Engineer: The target is a helix-turn-helix domain containing protein from Staphylococcus: MIKNLADFTEEERQKAMERYYILEPYFKKLKSVRGVSESAKVPNRKLYNWISRYKNDGLVGLIDKTRKDRNRIKIEESTIKFVQNEYFSNRGISIASIHRKTKQWCNNNTLSEPSYYQVYNIIK

The starting minibinder is: HPPPFDRFLDTYMEEFARGNPDLDLLRRVSAEAVAAARRRAEASRGDPEIAALYEELAELMEDGEEYLGDPDIFFAMLNYISDLLEKLEALQ

A model of the two together, with the target as the first chain:
Amino acid sequence: MIKNLADFTEEERQKAMERYYILEPYFKKLKSVRGVSESAKVPNRKLYNWISRYKNDGLVGLIDKTRKDRNRIKIEESTIKFVQNEYFSNRGISIASIHRKTKQWCNNNTLSEPSYYQVYNIIK
Amino acid sequence: HPPPFDRFLDTYMEEFARGNPDLDLLRRVSAEAVAAARRRAEASRGDPEIAALYEELAELMEDGEEYLGDPDIFFAMLNYISDLLEKLEALQ
Repeated sequence: MIKNLADFTEEERQKAMERYYILEPYFKKLKSVRGVSESAKVPNRKLYNWISRYKNDGLVGLIDKTRKDRNRIKIEESTIKFVQNEYFSNRGISIASIHRKTKQWCNNNTLSEPSYYQVYNIIK
Repeated sequence: HPPPFDRFLDTYMEEFARGNPDLDLLRRVSAEAVAAARRRAEASRGDPEIAALYEELAELMEDGEEYLGDPDIFFAMLNYISDLLEKLEALQ
């Protein structure tokens, strides 16, 4: 789903574009995250945060937002059942492996993909 | 035992959830995962895309301890690494 950039100020959009251009060498595979960090003088952890947000929401993800918007994704009951079944049916399976399988299953069924942390919490 | 990459994710999440992480354990898990990722990058010299993904994975996991102080960055990092592993599985 593409969020509407028109809902933000020109200053907010311009700042998001600046962040995109800082990241562009990484997306074009011209520099590592460390290479971008050194040349742009932006800490690695900020770059990883920006990359994650861009991957999830595109340019809108690079606009500063309140933390409230992050918790809007609801996990479908069928996804919860899939996670639990994988865990109990596969002795010794890692939570990381379940997470990757669950994302693939959700994608194939046109369902919202859970985060690693959400899968962890289903299993506990 | 899970693969070193899965062990990195699961161990970091478990230790973060405890609220008092065992840093010696996390450093050992990171070192093992980084070494494994770099060996796989070298073994993948014939496929530059796969090799570059393993090198990125090593860089991310080398910095694992630094993410513990900010929950938002920590969860984003774990999810990004999981996505990278999914991409590597799809390419192989």

Analyst: All structures and outcomes discussed here are computed predictions, not measurements.

Engineer: In a word or two, what is the predicted effect on binding of D6L in the binder?

Analyst: Steep decline. The binder's Asp6, on helix 1, hydrogen-bonds to the target's Ser94 and forms a salt bridge with its Arg100. Leucine can do neither, which may be why the mutant cannot be placed reliably on the target.

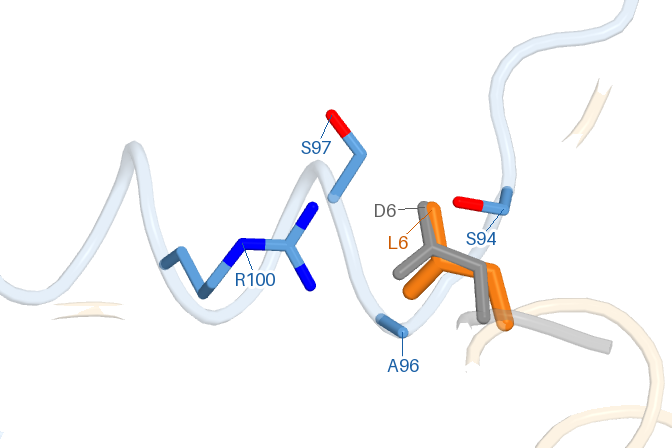
D6L is overlaid on the starting pose, with the old side chain in gray, the new one in orange, and target Ser94, Ala96 and Arg100 in blue. In every panel, a dashed line is a polar contact in that particular model; some don't hold up in repeat predictions, and the text doesn't count them.

Engineer: Is binding preserved, improved or reduced following L85G?

Analyst: Reduced, in the prediction. Leu85, on binder helix 4, rests against target Arg100. Glycine removes that side chain and may loosen the helix, though the mutant's pose is uncertain.

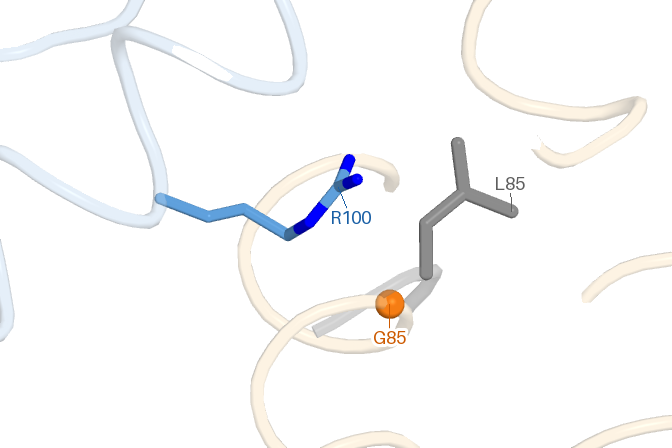
L85G is shown beside target Arg100.

Engineer: What would you expect from D10E?

Analyst: Expect much weaker binding. Asp10, on binder helix 1, hydrogen-bonds to the target's Tyr116 and to the backbone of its Ile95 and Ala96. The mutant has no dependable pose. Glutamate keeps the charge, so its extra length probably spoils the fit.

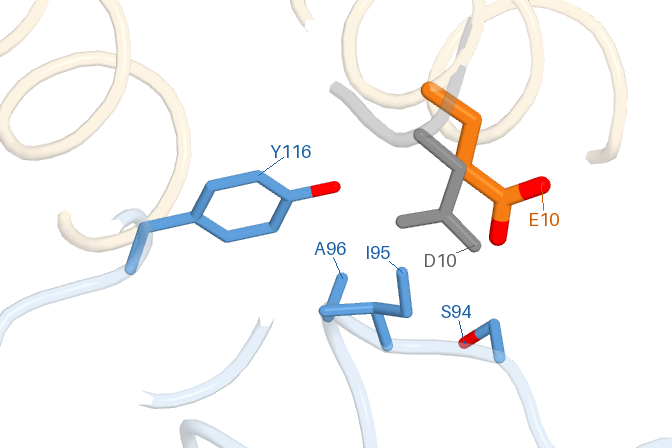
D10E is shown with target Ile95, Ala96 and Tyr116.

Engineer: Is E59Y/I73D a stronger binder than the starting design?

Analyst: Yes, it is predicted to be stronger, and it becomes the current lead. On binder helix 3, Glu59 only grazes the target, whereas Tyr59 lies against target Arg34 and hydrogen-bonds to Asn44. On helix 4, Ile73 simply leans on target Arg45, while Asp73 forms salt bridges with Arg45 and Lys46 and a hydrogen bond with Asn49. An acid seems well suited to that basic patch, but either substitution could be responsible.

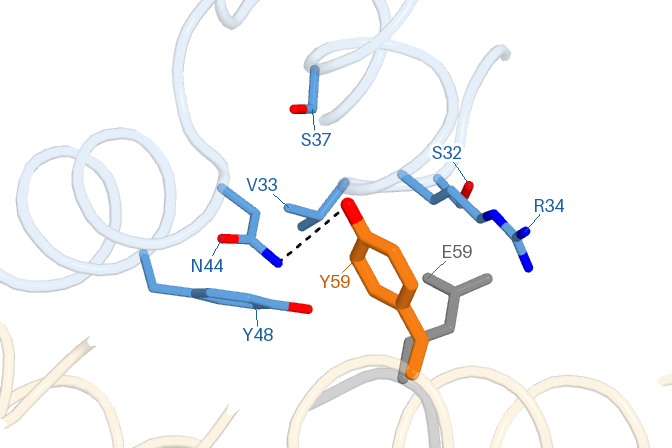
E59Y is shown with target Arg34, Asn44 and Tyr48.

Engineer: Does Y59R/E89K help or hurt?

Analyst: It hurts predicted binding badly. In the current lead, Tyr59 meets target Arg34, and Glu89 on helix 4 pairs with target Arg100. Both substitutions would bring a positive charge near an arginine, so repulsion is plausible, but no trustworthy pose emerges.

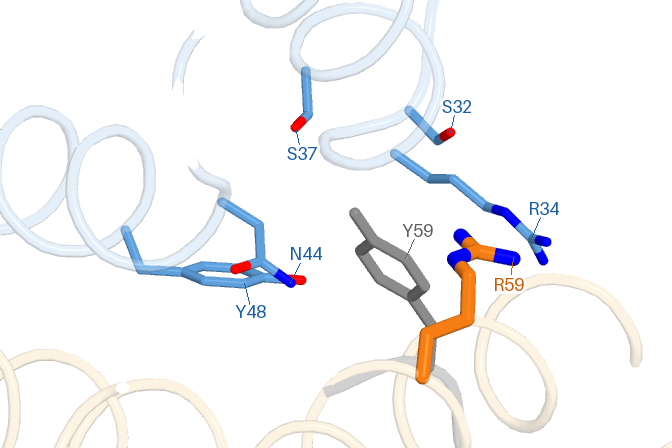
Y59R is overlaid on the current lead's pose, near target Arg34 and Asn44.

Engineer: How would you sum up E86D?

Analyst: A large predicted decline. On binder helix 4, aspartate keeps Glu86's salt bridge to target Lys103 but no longer packs against it. The binder's Leu85 also loses its packing with target Arg100, and Glu89 its salt bridge there. Glutamate's reach may help seat this end of the helix.

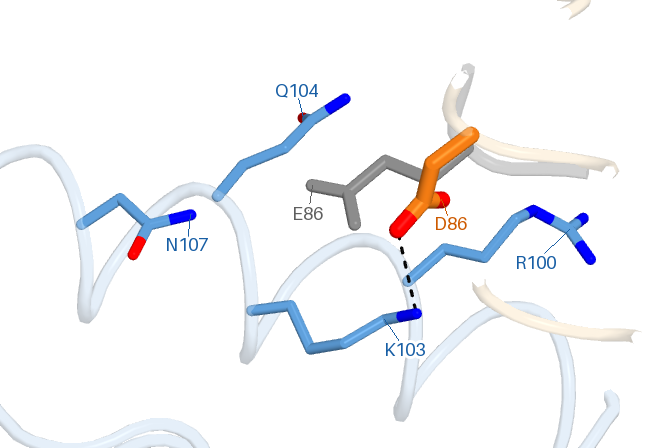
E86D is shown with target Arg100, Lys103 and Gln104.

Engineer: Is binding preserved, improved or reduced with Y59E/L60I?

Analyst: Improved, as modelled. This is now the current lead, with Asp73 retained. On binder helix 3, the restored Glu59 trades tyrosine's hydrogen bond to target Asn44 for a salt bridge to Arg34. Ile60 sits against target Tyr48, as leucine does, and the binder's Glu56 moves its hydrogen bond from target Tyr48 to Tyr26. Charge pairing and a subtly different fit could both contribute.

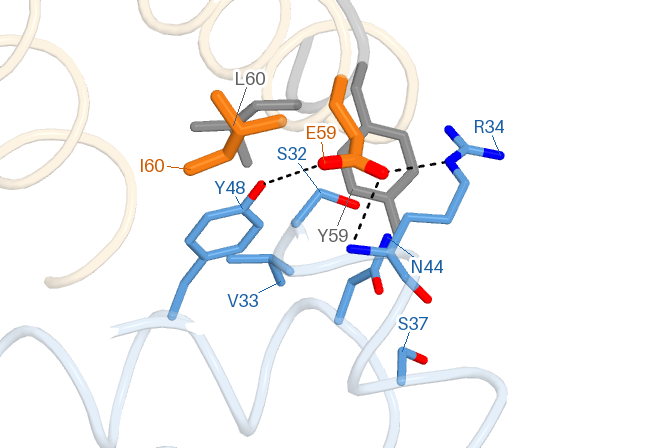
Y59E/L60I is shown with target Arg34, Asn44 and Tyr48.

Engineer: What should I expect if E14N/F75A is applied?

Analyst: Expect far weaker binding. On binder helix 1, Asn14 gains a hydrogen bond to target Tyr120, which Glu14 hardly reaches. On helix 4, however, alanine gives up Phe75's packing against target Asn71 and Tyr117. Losing the ring may outweigh the new bond, though the two effects are not separated.

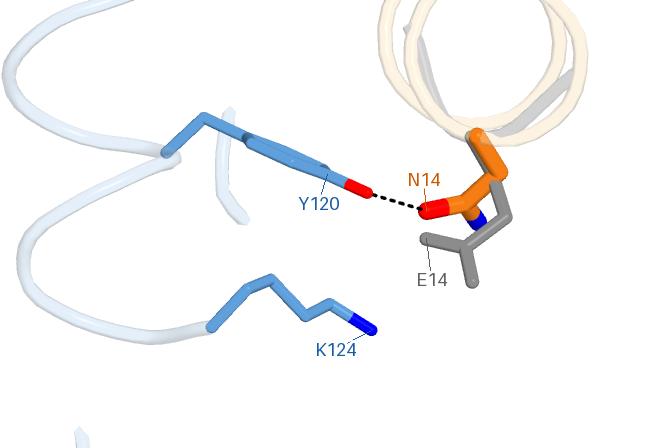
E14N is shown with target Tyr120 and Lys124.

Engineer: Is Y67F a stronger binder than the current lead?

Analyst: Yes, stronger by prediction, and it is carried forward. Tyr67, on binder helix 3, contacts target Arg45, while phenylalanine contacts both Arg45 and Tyr48. Nearby, binder Glu59 gains a hydrogen bond to target Ser32, and binder Asp63 a salt bridge to target Arg34. Dropping the hydroxyl may let the ring, and the helix with it, settle more snugly.

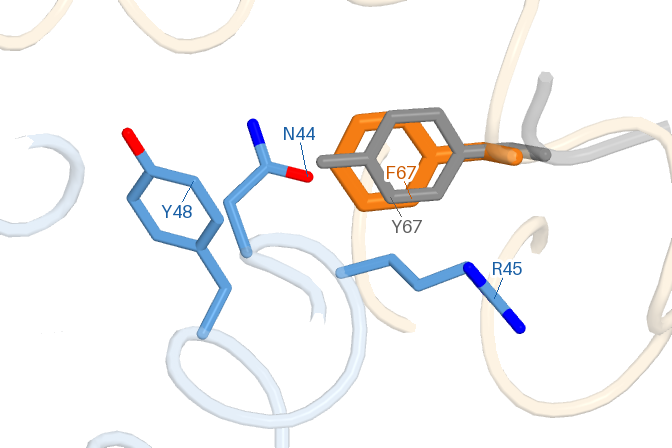
Y67F is shown with target Asn44, Arg45 and Tyr48.

Engineer: Does E56D/D63P help or hurt?

Analyst: It hurts greatly in the prediction. On binder helix 3, Glu56 hydrogen-bonds to target Tyr26, and Asp63 engages target Arg34 and Asn44. Neither replacement holds a lasting contact. Aspartate may be too short at 56, and proline both removes a charge and tends to disrupt helices.

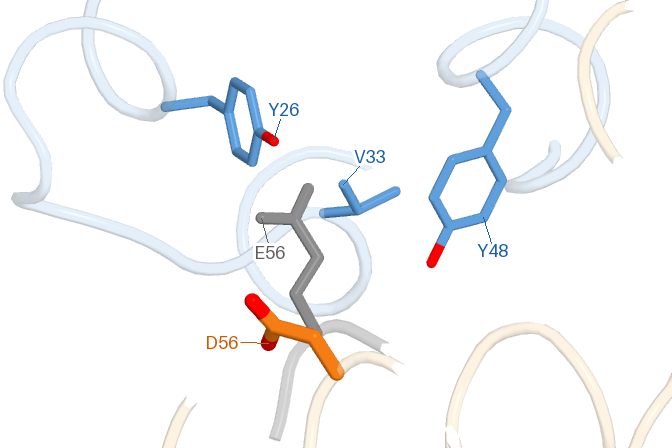
E56D is shown with target Tyr26, Val33 and Tyr48.

Engineer: Briefly, what is the consequence of I60W?

Analyst: A sharp decline in predicted binding. Tryptophan keeps the contact with target Tyr48 and adds Ser52, but binder Glu56 loses its hold on target Tyr26. The bulky ring probably forces its neighbors to rearrange, and their new contacts do not appear to compensate.

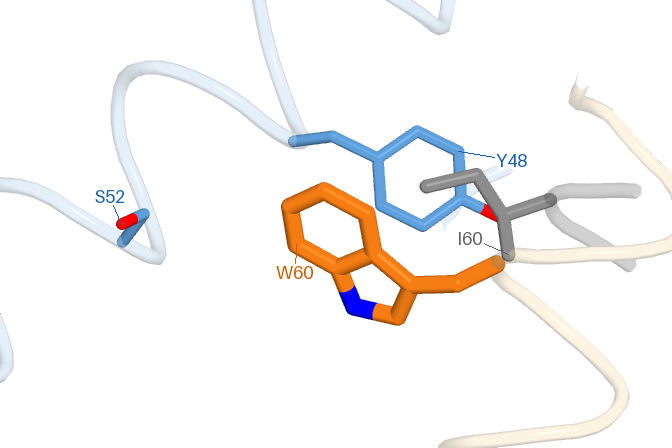
I60W is shown with target Tyr48 and Ser52.

Engineer: Does D6E/E62L preserve, improve or reduce binding?

Analyst: It greatly reduces modelled binding. Binder Glu6 still hydrogen-bonds to target Ser94 and adds Ser97, but lacks aspartate's salt bridge to Arg100. On binder helix 3, Leu62 forfeits glutamate's salt bridge to target Arg34. Either lost charge pair could matter.

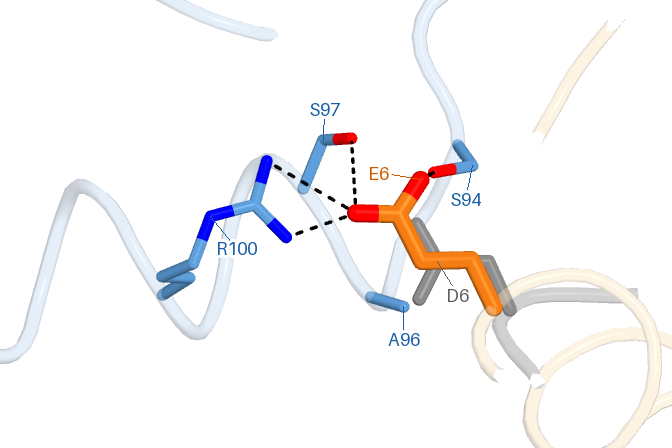
D6E is shown with target Ser94, Ser97 and Arg100.

Engineer: What would you expect of E62P/D83G?

Analyst: Expect much weaker binding. The binder loses two salt bridges, from Glu62 to target Arg34 and from Asp83 on helix 4 to target Lys103. Proline and glycine are also poor helix formers, which may add to the cost.

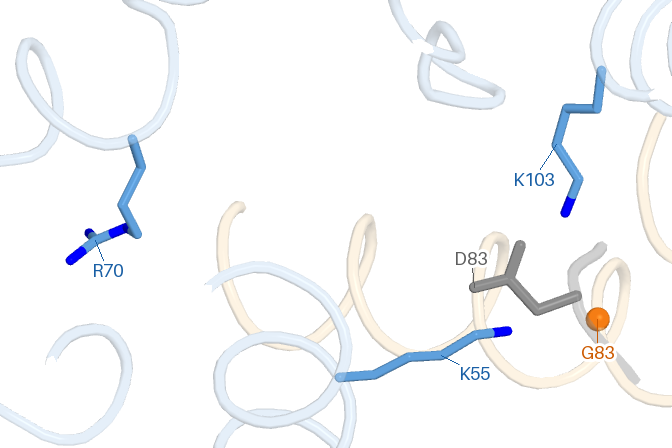
D83G is shown with target Lys55, Arg70 and Lys103.

Engineer: Does I60K/D63G bind more strongly than the current lead?

Analyst: No, it is predicted to be far weaker. Binder Lys60 abandons isoleucine's packing against target Tyr48 and only brushes Ser52, while Gly63 loses aspartate's links to target Arg34 and Asn44. The binder shifts position, perhaps because helix 3 loses both supports at once.

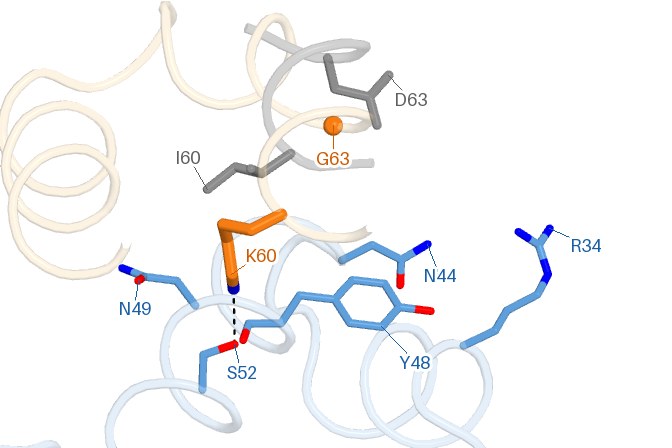
I60K/D63G is shown with target Arg34, Asn44, Tyr48 and Ser52.

Engineer: Does E56K help or hurt?

Analyst: It hurts predicted binding severely. Lysine scarcely meets target Tyr26, so the hydrogen bond and packing of binder Glu56 disappear. Its side chain cannot accept a hydrogen bond from tyrosine, and a positive charge probably suits this basic surface poorly.

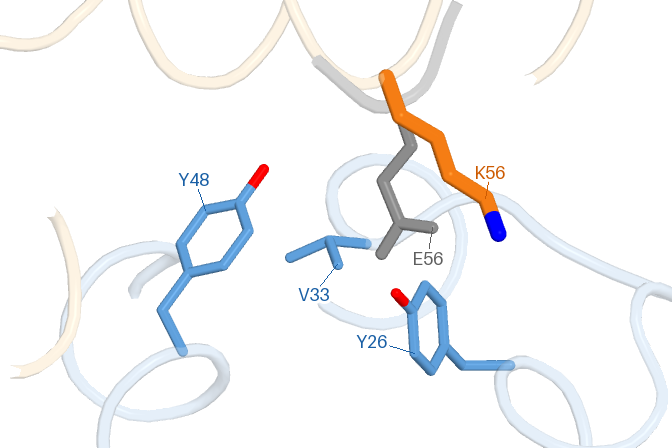
E56K is shown with target Tyr26, Val33 and Tyr48.

Engineer: What is the short verdict on E59M/D73F?

Analyst: A large computed decline. Binder Glu59 hydrogen-bonds to target Ser32 and the backbone of Arg34, while binder Asp73 engages target Arg45, Lys46 and Asn49. Neither nonpolar replacement finds a stable contact, which suggests that these sites prefer polar partners.

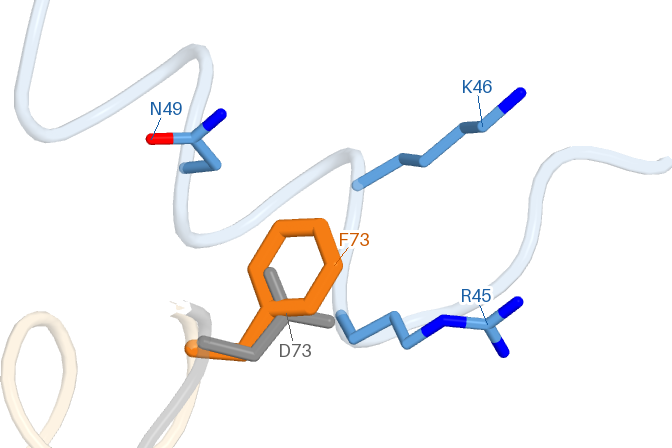
D73F is shown with target Arg45, Lys46 and Asn49.

Engineer: Is binding preserved, improved or reduced after E56M/D73W?

Analyst: Greatly reduced, according to the prediction. The substitutions remove the acid that bonds to target Tyr26 and the one that pairs with target Arg45 and Lys46. That is a plausible cause, but the mutant's placement is too uncertain to describe new contacts.

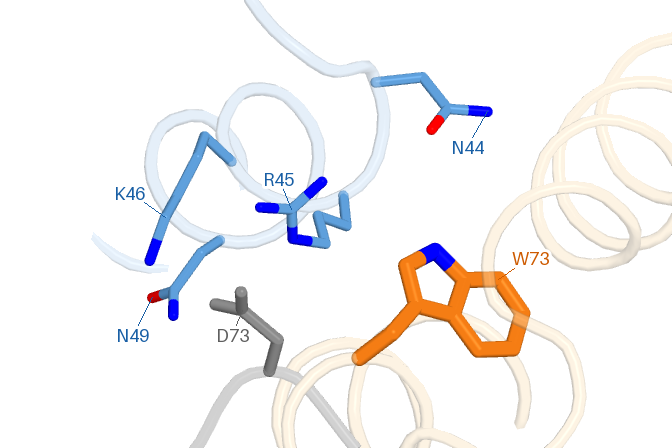
D73W is overlaid on the current lead's pose, near target Arg45, Lys46 and Asn49.

Engineer: What would you expect with I60M/D72G?

Analyst: Expect a large loss of binding. Binder Met60 still lies against target Tyr48, but Gly72 on helix 4 loses aspartate's salt bridge to target Arg67. That is the more visible loss, although helix 3 also sheds contacts and methionine may share the blame.

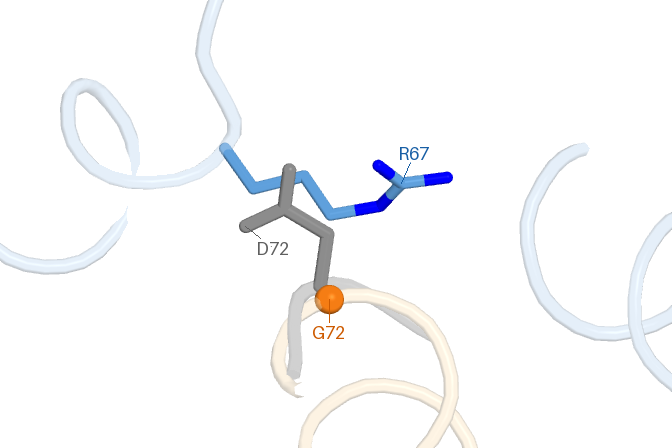
D72G is shown beside target Arg67.

Engineer: Is I60L/D70M stronger than the current lead?

Analyst: No, much weaker as modelled. Binder Leu60 keeps the contact with target Tyr48. In the loop before helix 4, Met70 exchanges aspartate's salt bridge to target Lys46 for packing against Arg45, and binder Asp72 loses its bridge to target Arg67. The lost charge pairs may explain it, though leucine could contribute too.

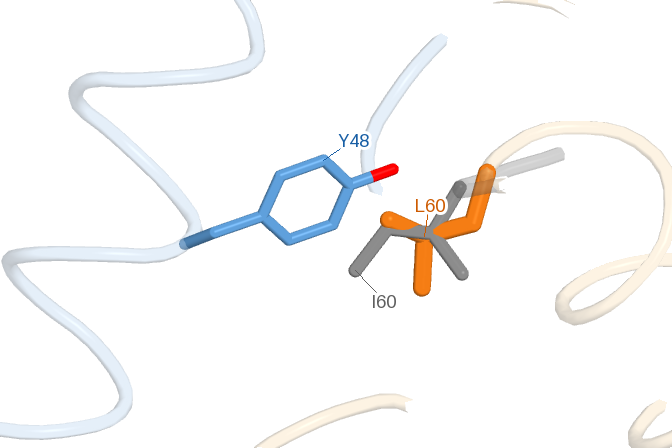
I60L is shown beside target Tyr48.

Engineer: Which design is best overall?

Analyst: The one carrying L60I/Y67F/I73D, with position 59 back at its original glutamate. It is predicted to bind far better than the start, and its interface is modelled with confidence.

Its sequence is: HPPPFDRFLDTYMEEFARGNPDLDLLRRVSAEAVAAARRRAEASRGDPEIAALYEELAEIMEDGEEFLGDPDDFFAMLNYISDLLEKLEALQ

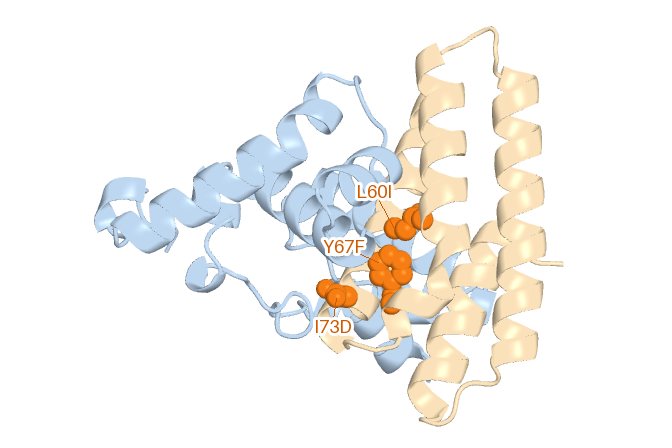
The final complex is shown with the target in pale blue, the binder in pale orange, and the side chains changed by L60I/Y67F/I73D as orange spheres.

Engineer: What does this target want from a binder?

Analyst: The predictions favor acids facing its basic residues. The binder's Glu62 and Asp63 pair with target Arg34, its Asp70 and Asp73 with the target's Arg45 and Lys46 patch, and its Asp72 with target Arg67. Its Asp6 and Glu89 meet target Arg100, and its Asp83 and Glu86 meet target Lys103. Many of these change only alongside another substitution, so their individual weights are uncertain. Length matters too: the predictions prefer aspartate at binder position 10 and glutamate at 86, and probably glutamate at 56 to reach target Tyr26.

Among the charges, they favor well-fitted nonpolar side chains: binder Ile60 and Phe67 against target Tyr48, Leu85 against target Arg100, and probably Phe75 against target Tyr117. The binder's Leu9, Met13 and Leu78 surround target Tyr116, though no mutant probes them.

They disfavor swapping interface acids for basic or nonpolar residues, crowding position 60 with tryptophan, and putting glycine or proline into the contacting helices.